The target is large ribosomal subunit protein uL24 from unclassified Ignavibacteriota.

Target sequence: MKLKIKKGDTVQVITGVDKGKEGRVLEIYPSKMKVLVEGVNEKIKHEKPSQQNQQGGRVTKSAPLHYSNVKLIQSK

Starting nanobody, numbered sequentially along the chain: DVQLQESGGGLVQAGGSLRLSCAASGSVSGISMMGWWRQAPGKEREFVARIFIQGNTRLADSVKGRFTISIDSAENTLALQMNRLKPEDTAVYYCFALRGSYYWGQGTQVTVSS

In silico complex, binder last:
Amino acid sequence: MKLKIKKGDTVQVITGVDKGKEGRVLEIYPSKMKVLVEGVNEKIKHEKPSQQNQQGGRVTKSAPLHYSNVKLIQSK
Amino acid sequence: DVQLQESGGGLVQAGGSLRLSCAASGSVSGISMMGWWRQAPGKEREFVARIFIQGNTRLADSVKGRFTISIDSAENTLALQMNRLKPEDTAVYYCFALRGSYYWGQGTQVTVSS
């Protein structure tokens, strides 16, 4: 199945804990059939101190999710 | 980060109206979308309405024709006009804003008596 979702589109999550959330597609990963959606599929990660984050610690970051978990709401 | 404060909830008779407001503060530059979700006791939370900063709106089918969403971008204030309220609209209404992540208010209770 080829992705019909592109960067900049607005999608809605149709399954899981984020069901119903909308977000803009920030990036697509066609070979893995995944999309990165603003505000969706956030994970807590432990980052070591760095120049951008001198405190380190728990950081919330979005992770890509499979195309089948979203539907297109609006094309860019 | 973004802070959200809801107001305007309360008790109203069926058929009545309420207007909810949500004031956004903090890092409000870059908010792309604001909206409302609601949760009734013992039920899953559900989408109510959202508006993109550019003006595009979407409402849940259960509230179309009765609710209107708007935003005053100069004051970063979101509003939800709720008309023809029904007992099934009883819920805690949560304002949200999307700025990289979802930010949520603490909620405002809306109770519609029959």
């Amino acid at each position: 199945m080829k992705l019909k979702i592109k960067k900049g589109d607005t999608v809605q999550v149709i399954t899981g804990v984020d069901k119903g959330k909308e977000g803009r597609v920030l990036e697509i990963y066609p070979s893995k059939m995944k999309v990165l959606v603003e505000g969706v599929n956030e994970k807590i990660k432990h980052e070591k101190p760095s120049q951008q984050n001198q405190q380190g610690g728990r950081v919330t970051k979005s992770a890509p999710l499979h195309y089948s978990n979203v539907k297109l709401i609006q094309s860019k | 980060d973004v802070q959200l404060q809801e107001s305007g909830g309360g008790l109203v008779q069926a058929g009545g109206s309420l207007r909810l407001s949500c004031a956004a503060s903090g890092s409000v530059s870059g908010i792309s979308m604001m909206g409302w979700w609601r949760q009734a006791p013992g039920k899953e939370r559900e989408f109510v309405a959202r508006i993109f900063i550019q003006g595009n709106t979407r409402l849940a089918d259960s509230v179309k024709g009765r609710f209107t969403i708007s935003i005053d971008s100069a004051e970063n204030t979101l509003a939800l006009q709720m008309n023809r309220l029904k007992p099934e609209d009883t819920a805690v209404y949560y304002c949200f804003a999307l700025r990289g992540s979802y930010y949520w208010g603490q909620g405002t209770q809306v109770t519609v008596s029959s």

All structures and outcomes here are computed predictions, and none has been confirmed by experiment.

The first mutant changes binder Met33 to Tyr, Arg50 to Tyr and Gly100 to Asn. Met33 (CDR1) and Arg50 (CDR2) lie against target Glu22, with Arg50 forming a salt bridge, while the Gly100 backbone (CDR3) hydrogen-bonds to target Glu38 and Gly39. The mutations are predicted to make the nanobody bind far worse, and no reliable pose emerges. Losing a positive charge beside Glu22 is a plausible cause, although the three effects cannot be separated.

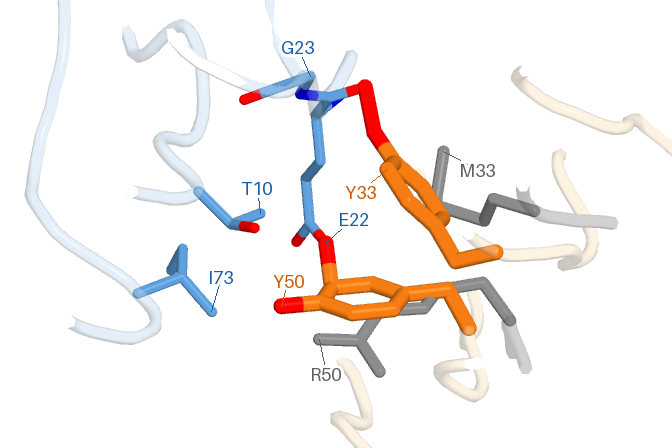
Binder Arg50 to Tyr and Met33 to Tyr near target Thr10, Glu22 and Ile73, with old side chains gray, new ones orange and target residues blue. Dashes in these pictures mark polar contacts in a single prediction; the description keeps to bonds found in a majority of the models.

Again from the starting design, Ser32 goes to Val, Arg58 to Lys and Tyr102 to Trp. Ser32 (CDR1) grazes target Glu38, and Arg58 (CDR2) forms a second salt bridge to Glu22. Tyr102 (CDR3) rests on target Lys21 and Gly39 and hydrogen-bonds to the Glu22 backbone. The combination is a large loss for predicted binding and leaves the binder's placement uncertain. Lysine keeps the charge but has less reach, and tryptophan lacks the tyrosine hydroxyl, so either could loosen the hold on Glu22.

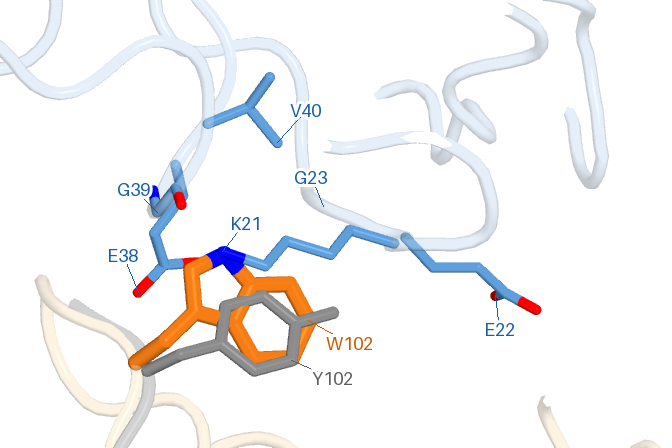
Binder Tyr102 to Trp, superimposed on the earlier design's pose, near target Lys21, Glu22 and Gly39.

The next mutant pairs Asn56 to Arg with Tyr102 to Phe. Asn56 (CDR2) hydrogen-bonds to target Gln74, and Tyr102 to the target backbone at Glu22. Modelled target engagement is sharply reduced, with no dependable bound arrangement. Phenylalanine keeps the ring and drops only the hydroxyl, which suggests that this group matters, but the long, charged Arg56 could also be responsible.

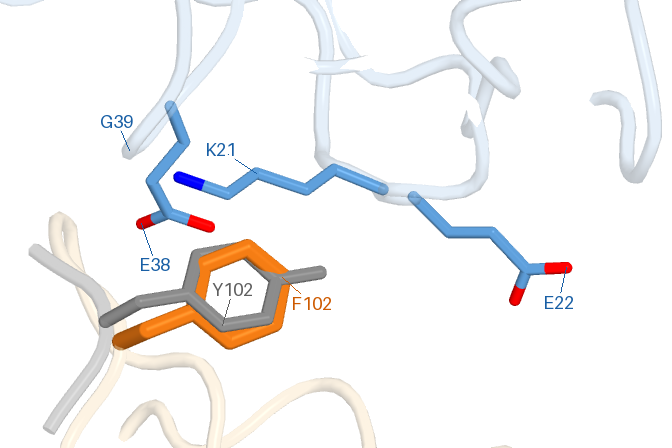
Binder Tyr102 to Phe beside target Lys21, Glu22, Glu38 and Gly39.

Within CDR3, Arg99 changes to Tyr, Gly100 to Glu and Tyr102 to His. Arg99 only brushes target Glu38, whereas Gly100 and Tyr102 both contact Gly39 and supply hydrogen bonds. Computationally, this mutant binds very unfavorably compared with the working design, which is still the starting sequence. Its contacts cannot be assigned with confidence. The new glutamate may be repelled by target Glu38, and histidine may be too short to stand in for tyrosine.

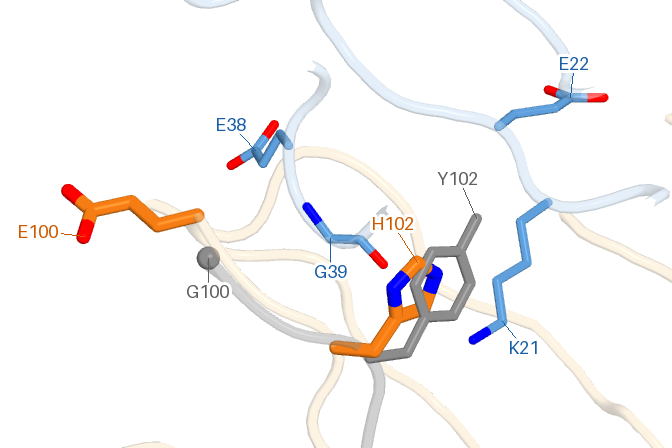
Binder Tyr102 to His and Gly100 to Glu, with target Lys21, Glu22, Glu38 and Gly39.

Another CDR3 mutant takes Gly100 to Tyr, Ser101 to Arg and Tyr102 to Gln. Ser101 hydrogen-bonds to target Glu42, and its two neighbors bond to Glu38, Gly39 and Glu22. These mutations make the nanobody bind far worse in the prediction, which yields no trustworthy pose. Arginine could in principle pair with Glu42, but any such benefit seems outweighed, perhaps by bulk at position 100 or the missing ring at 102.

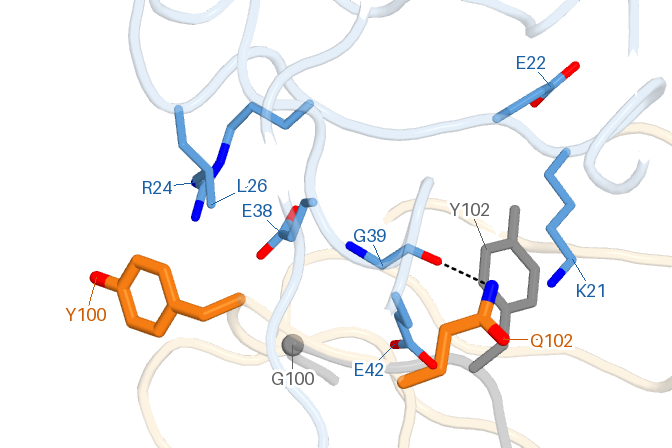
Binder Tyr102 to Gln and Gly100 to Tyr among target residues including Lys21, Glu22, Glu38 and Glu42.

Gly100 to Asp is then combined with Tyr102 to Gly, replacing both binder residues that meet target Gly39. The pair is a heavy loss for computed binding, and the complex is poorly defined. Glycine at 102 leaves no side chain to cover target Lys21, while aspartate at 100 would bring a negative charge close to Glu38. Either might be enough to dislodge the loop.

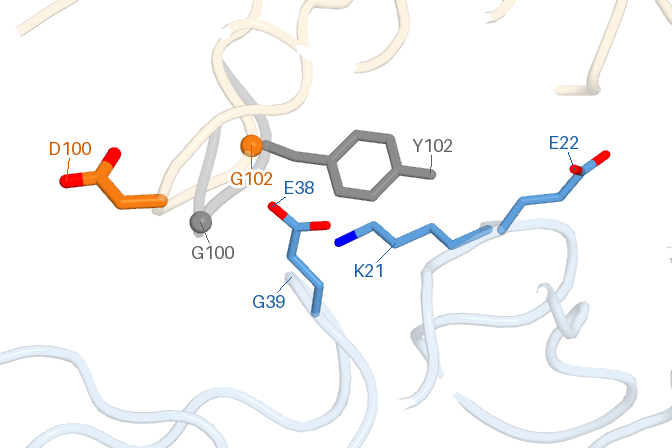
Binder Tyr102 to Gly and Gly100 to Asp, overlaid on the earlier design's pose, with target Lys21, Glu22, Glu38 and Gly39.

A single mutation, Ser32 to Phe, alters the CDR1 residue that makes marginal contact with target Glu38. Predicted engagement improves relative to the working design. Phe32 settles against target Thr10 and Arg24, where its ring probably covers nonpolar parts of side chains that serine cannot reach. This mutant becomes the working design.

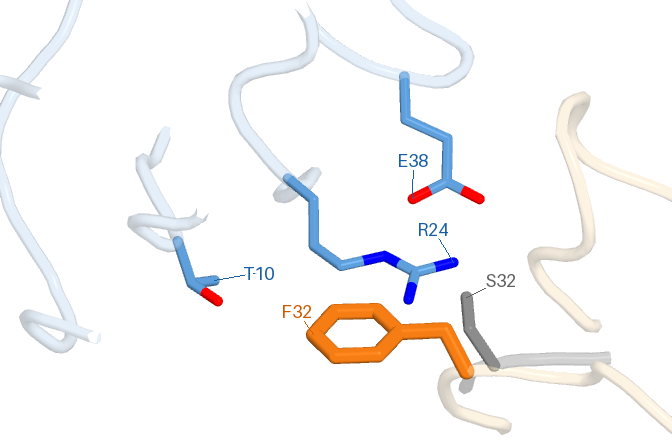
Binder Ser32 to Phe beside target Thr10, Arg24 and Glu38.

On that background, Asn56 goes to Val and Tyr102 to Trp. The original side chains hydrogen-bond to target Gln74 and the Glu22 backbone, respectively. By computation, the mutant binds much less favorably than the working design and cannot be placed reliably. Valine has no polar group to offer Gln74, though the tryptophan, shared with an earlier poor mutant, is also suspect.

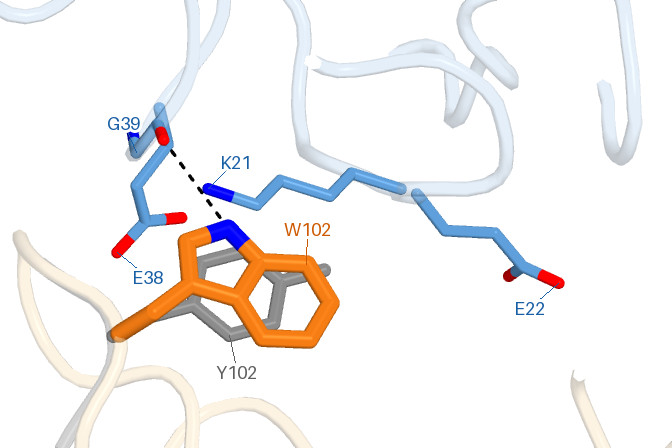
Binder Tyr102 to Trp with target Lys21, Glu22, Glu38 and Gly39.

The next mutant changes Phe32 to Thr and Phe52 (CDR2) to Trp. Both phenylalanines touch target Thr10, and Phe32 also reaches Arg24. The changes are expected to make the nanobody bind far worse. Thr32 only skims target Glu38, while Trp52 now lies against both Thr10 and Arg24. An aromatic ring on this patch is apparently not sufficient in itself, and the contacts do not explain the size of the drop.

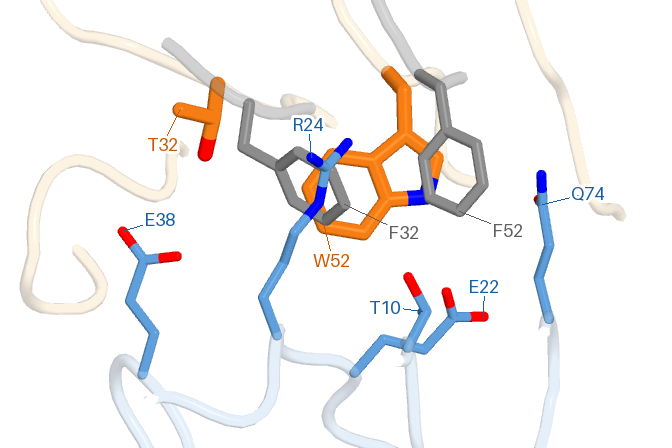
Binder Phe52 to Trp and Phe32 to Thr near target Thr10, Arg24 and Glu38.

Tyr102 to Trp is now made alone, exchanging the ring that sits on target Lys21 and Gly39 and bonds to Glu22. It is a large loss for predicted binding, with no credible pose remaining. This mutation is therefore damaging by itself and could account for both earlier mutants that carry it. The larger indole probably cannot reproduce tyrosine's combination of fit and hydrogen bonding.

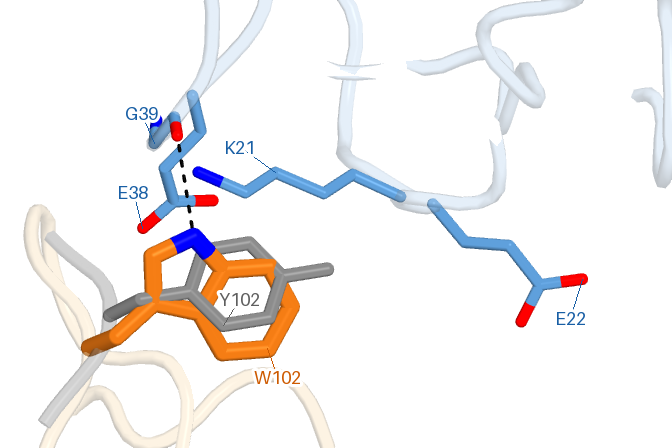
Binder Tyr102 to Trp shown against target Lys21, Glu22, Glu38 and Gly39.

Val28 to Thr, Phe32 to Ser and Arg99 to Lys come next. Val28 (CDR1) has no persistent target contact, Phe32 covers target Thr10 and Arg24, and Arg99 lightly touches Glu38. Modelled engagement is reduced relative to the working design. Ser32 hydrogen-bonds to Glu38, and contacts at the other two positions are unchanged. The likeliest reading is that this polar bond does not repay the lost aromatic packing.

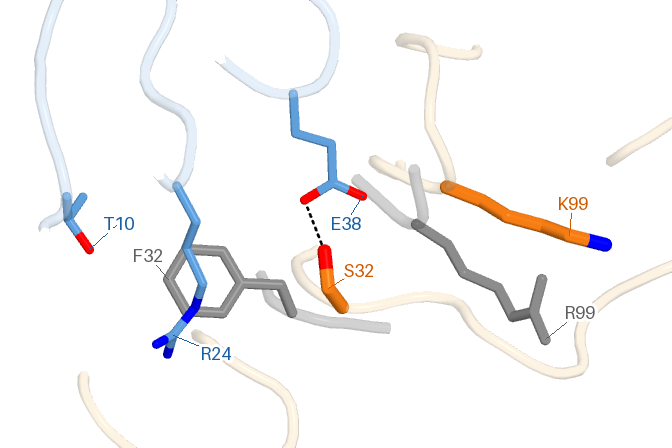
Binder Phe32 to Ser and Arg99 to Lys, with target Thr10, Arg24 and Glu38.

A mutant spanning all three loops takes Phe32 to Glu, Arg50 to His and Gly100 to Glu. These positions supply the packing on target Thr10 and Arg24, a salt bridge to Glu22, and backbone bonds to Glu38 and Gly39. Computationally, it binds far less favorably than the working design, and its pose is unresolved. Histidine is short and mostly neutral, so it probably cannot sustain the salt bridge, but all three mutations may contribute.

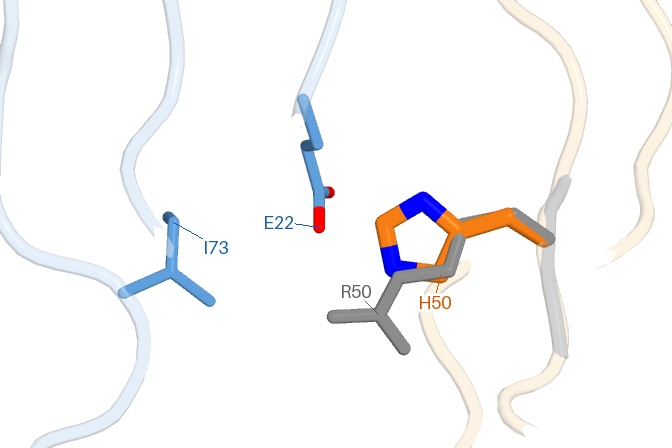
Binder Arg50 to His, placed on the earlier design's pose, near target Glu22 and Ile73.

Phe32 to Gly, made alone, changes the binder residue lying on target Thr10 and Arg24. The mutation is predicted to make the nanobody bind worse. Gly32 keeps no lasting contact with the target. Added loop flexibility may play a part, but the comparison with serine points to the ring's packing as the main benefit at this position.

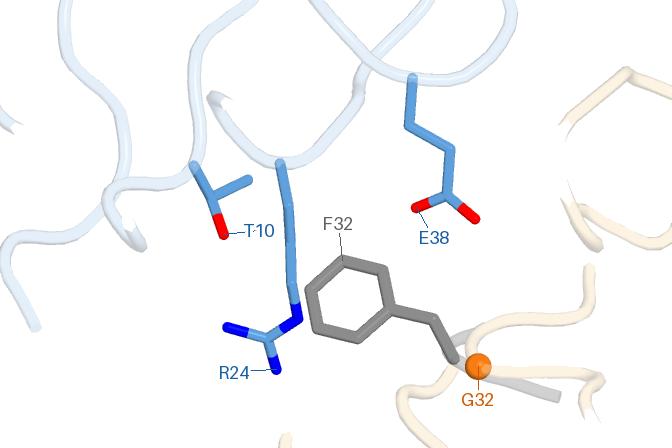
Binder Phe32 to Gly beside target Thr10, Arg24 and Glu38.

The following mutant combines Phe52 to Leu, Gln54 to Glu and Ser101 to Leu. Phe52 rests on target Thr10, Gln54 (CDR2) has no stable partner on the target, and Ser101 hydrogen-bonds to Glu42. The set is a gain for predicted binding. Leu52 only grazes target Thr10 and Gln74, but Glu54 hydrogen-bonds to Gln74. Leu101 lies against target Glu42 and Thr60, and the binder's Tyr102 backbone gains a bond to Glu42. These additions plausibly outweigh the contacts given up, though no single mutation can be credited. All three enter the working design.

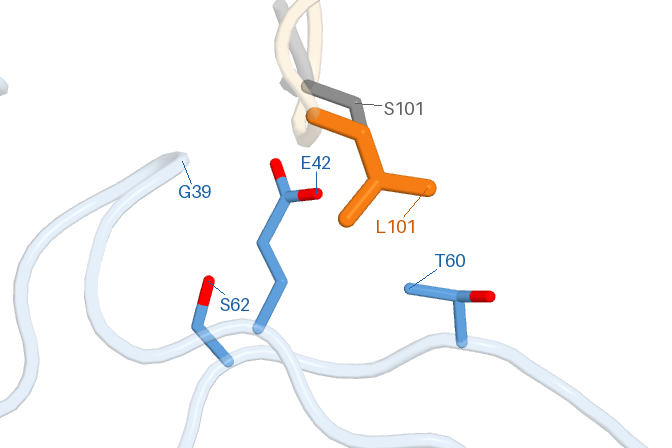
Binder Ser101 to Leu near target Gly39, Glu42, Thr60 and Ser62.

Met34 then changes to Arg and Asn56 to Ser. Met34 (CDR1) makes no consistent target contact, and Asn56 hydrogen-bonds to target Gln74. Computed engagement improves over the working design. Ser56 keeps the bond to Gln74, Arg34 finds no regular partner on the target, and binder Arg58 loses its packing against Glu22 while retaining the salt bridge. These contacts do not account for the gain. Both mutations are carried forward.

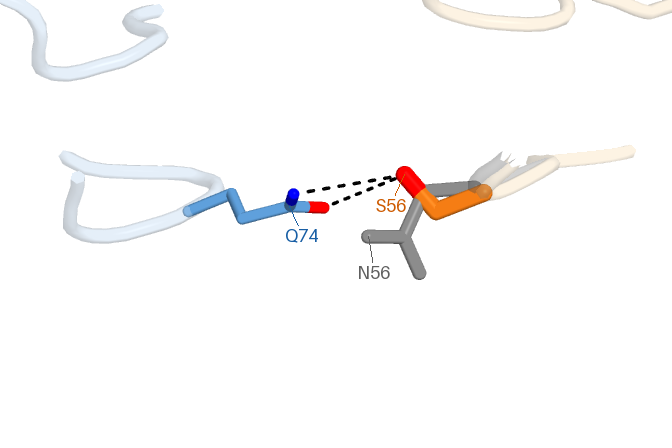
Binder Asn56 to Ser beside target Gln74.

Arg99 to Lys is made alone, at the CDR3 position that brushes target Glu38. In the computation, this mutant binds comparably to the working design. Lys99 touches Glu38 just as lightly, suggesting that either positive side chain serves at this peripheral site. The working design keeps Arg99.

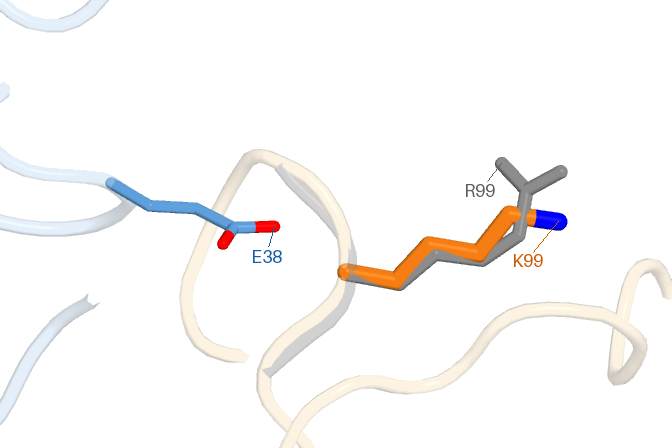
Binder Arg99 to Lys beside target Glu38.

Another mutant takes Leu98 to Ile, Gly100 to Ser and Tyr102 to Pro. Leu98 (CDR3) leans on target Glu38, Gly100 bonds to Glu38 and Gly39, and Tyr102 contacts Lys21, Glu22, Gly39 and Glu42. The mutations make predicted binding far worse and leave no well-defined complex. Proline lacks both the aromatic ring and a backbone NH, so it is a likely contributor, although the other two changes may also distort the loop.

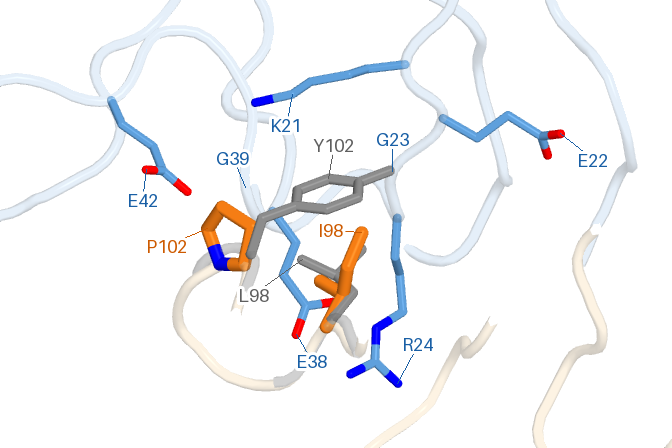
Binder Tyr102 to Pro and Leu98 to Ile, superimposed on the earlier design's pose, near target Lys21, Glu22, Glu38, Gly39 and Glu42.

Gly30 to Arg is combined with Arg50 to Glu and Tyr102 to Gln. Gly30 (CDR1) has no sustained target contact, while Arg50 and Tyr102 hold target Glu22 by its side chain and backbone, respectively. The combination is a severe loss for modelled binding, and the pose is too uncertain to interpret. Reversing the charge at 50 would be expected to repel Glu22, and glutamine probably cannot replace the packing of the tyrosine ring.

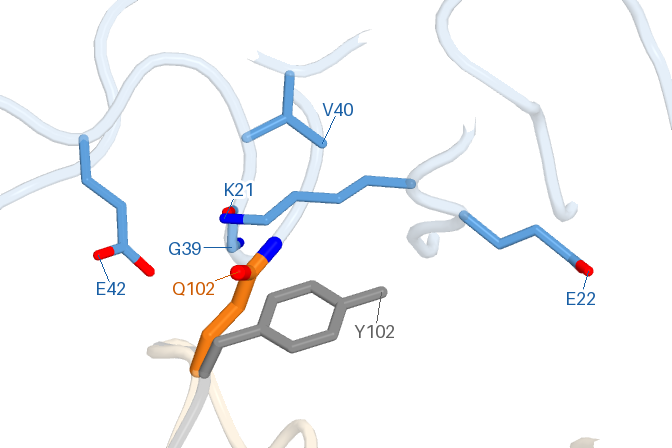
Binder Tyr102 to Gln, overlaid on the earlier design's pose, with target Lys21, Glu22, Gly39 and Glu42.

The best design overall carries Ser32 to Phe, Met34 to Arg, Phe52 to Leu, Gln54 to Glu, Asn56 to Ser and Ser101 to Leu. It is predicted to bind far better than the starting nanobody, and its interface is modelled with confidence.

Final sequence: DVQLQESGGGLVQAGGSLRLSCAASGSVSGIFMRGWWRQAPGKEREFVARILIEGSTRLADSVKGRFTISIDSAENTLALQMNRLKPEDTAVYYCFALRGLYYWGQGTQVTVSS

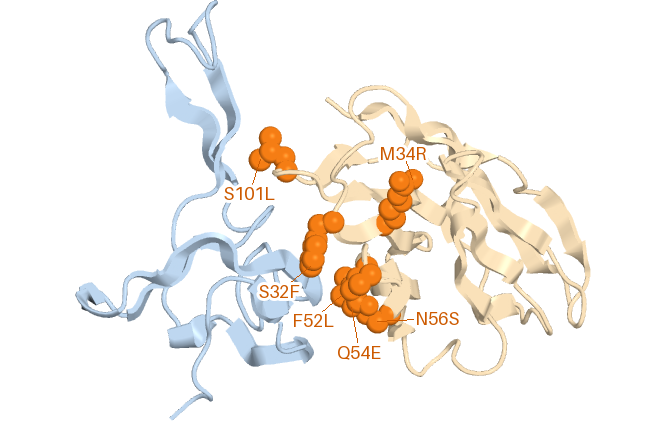
The whole final complex, with the target pale blue, the binder pale orange and side chains that differ from the start as orange spheres.

The predictions favor a binder that surrounds target Glu22 and lays CDR3 along Glu38, Gly39 and Glu42. Tyrosine is preferred at binder position 102, where it covers target Lys21 and Gly39 and bonds to the Glu22 backbone. Every mutant replacing it fares far worse, although only tryptophan is tested alone. Glycine at 100, for its close backbone bonds, and arginines at 50 and 58, for their salt bridges to Glu22, also appear worth keeping, on the evidence of combined mutations. Binder Met33, framework Trp37 and Leu98 add packing against target Glu22, Gly20 and Lys21, and Glu38, respectively.

Around this core, the clearest predicted gain is phenylalanine at binder position 32, which rests on target Arg24 in the final complex. Leucine at 101 against target Glu42 and Thr60, and hydrogen-bonding side chains at 54 and 56 facing Gln74, are favored as parts of sets that also include Leu52 and Arg34. The predictions argue against small residues at 32 and tryptophan at 102 and, less directly, against other replacements for Tyr102, any side chain at 100, and loss of positive charge beside target Glu22.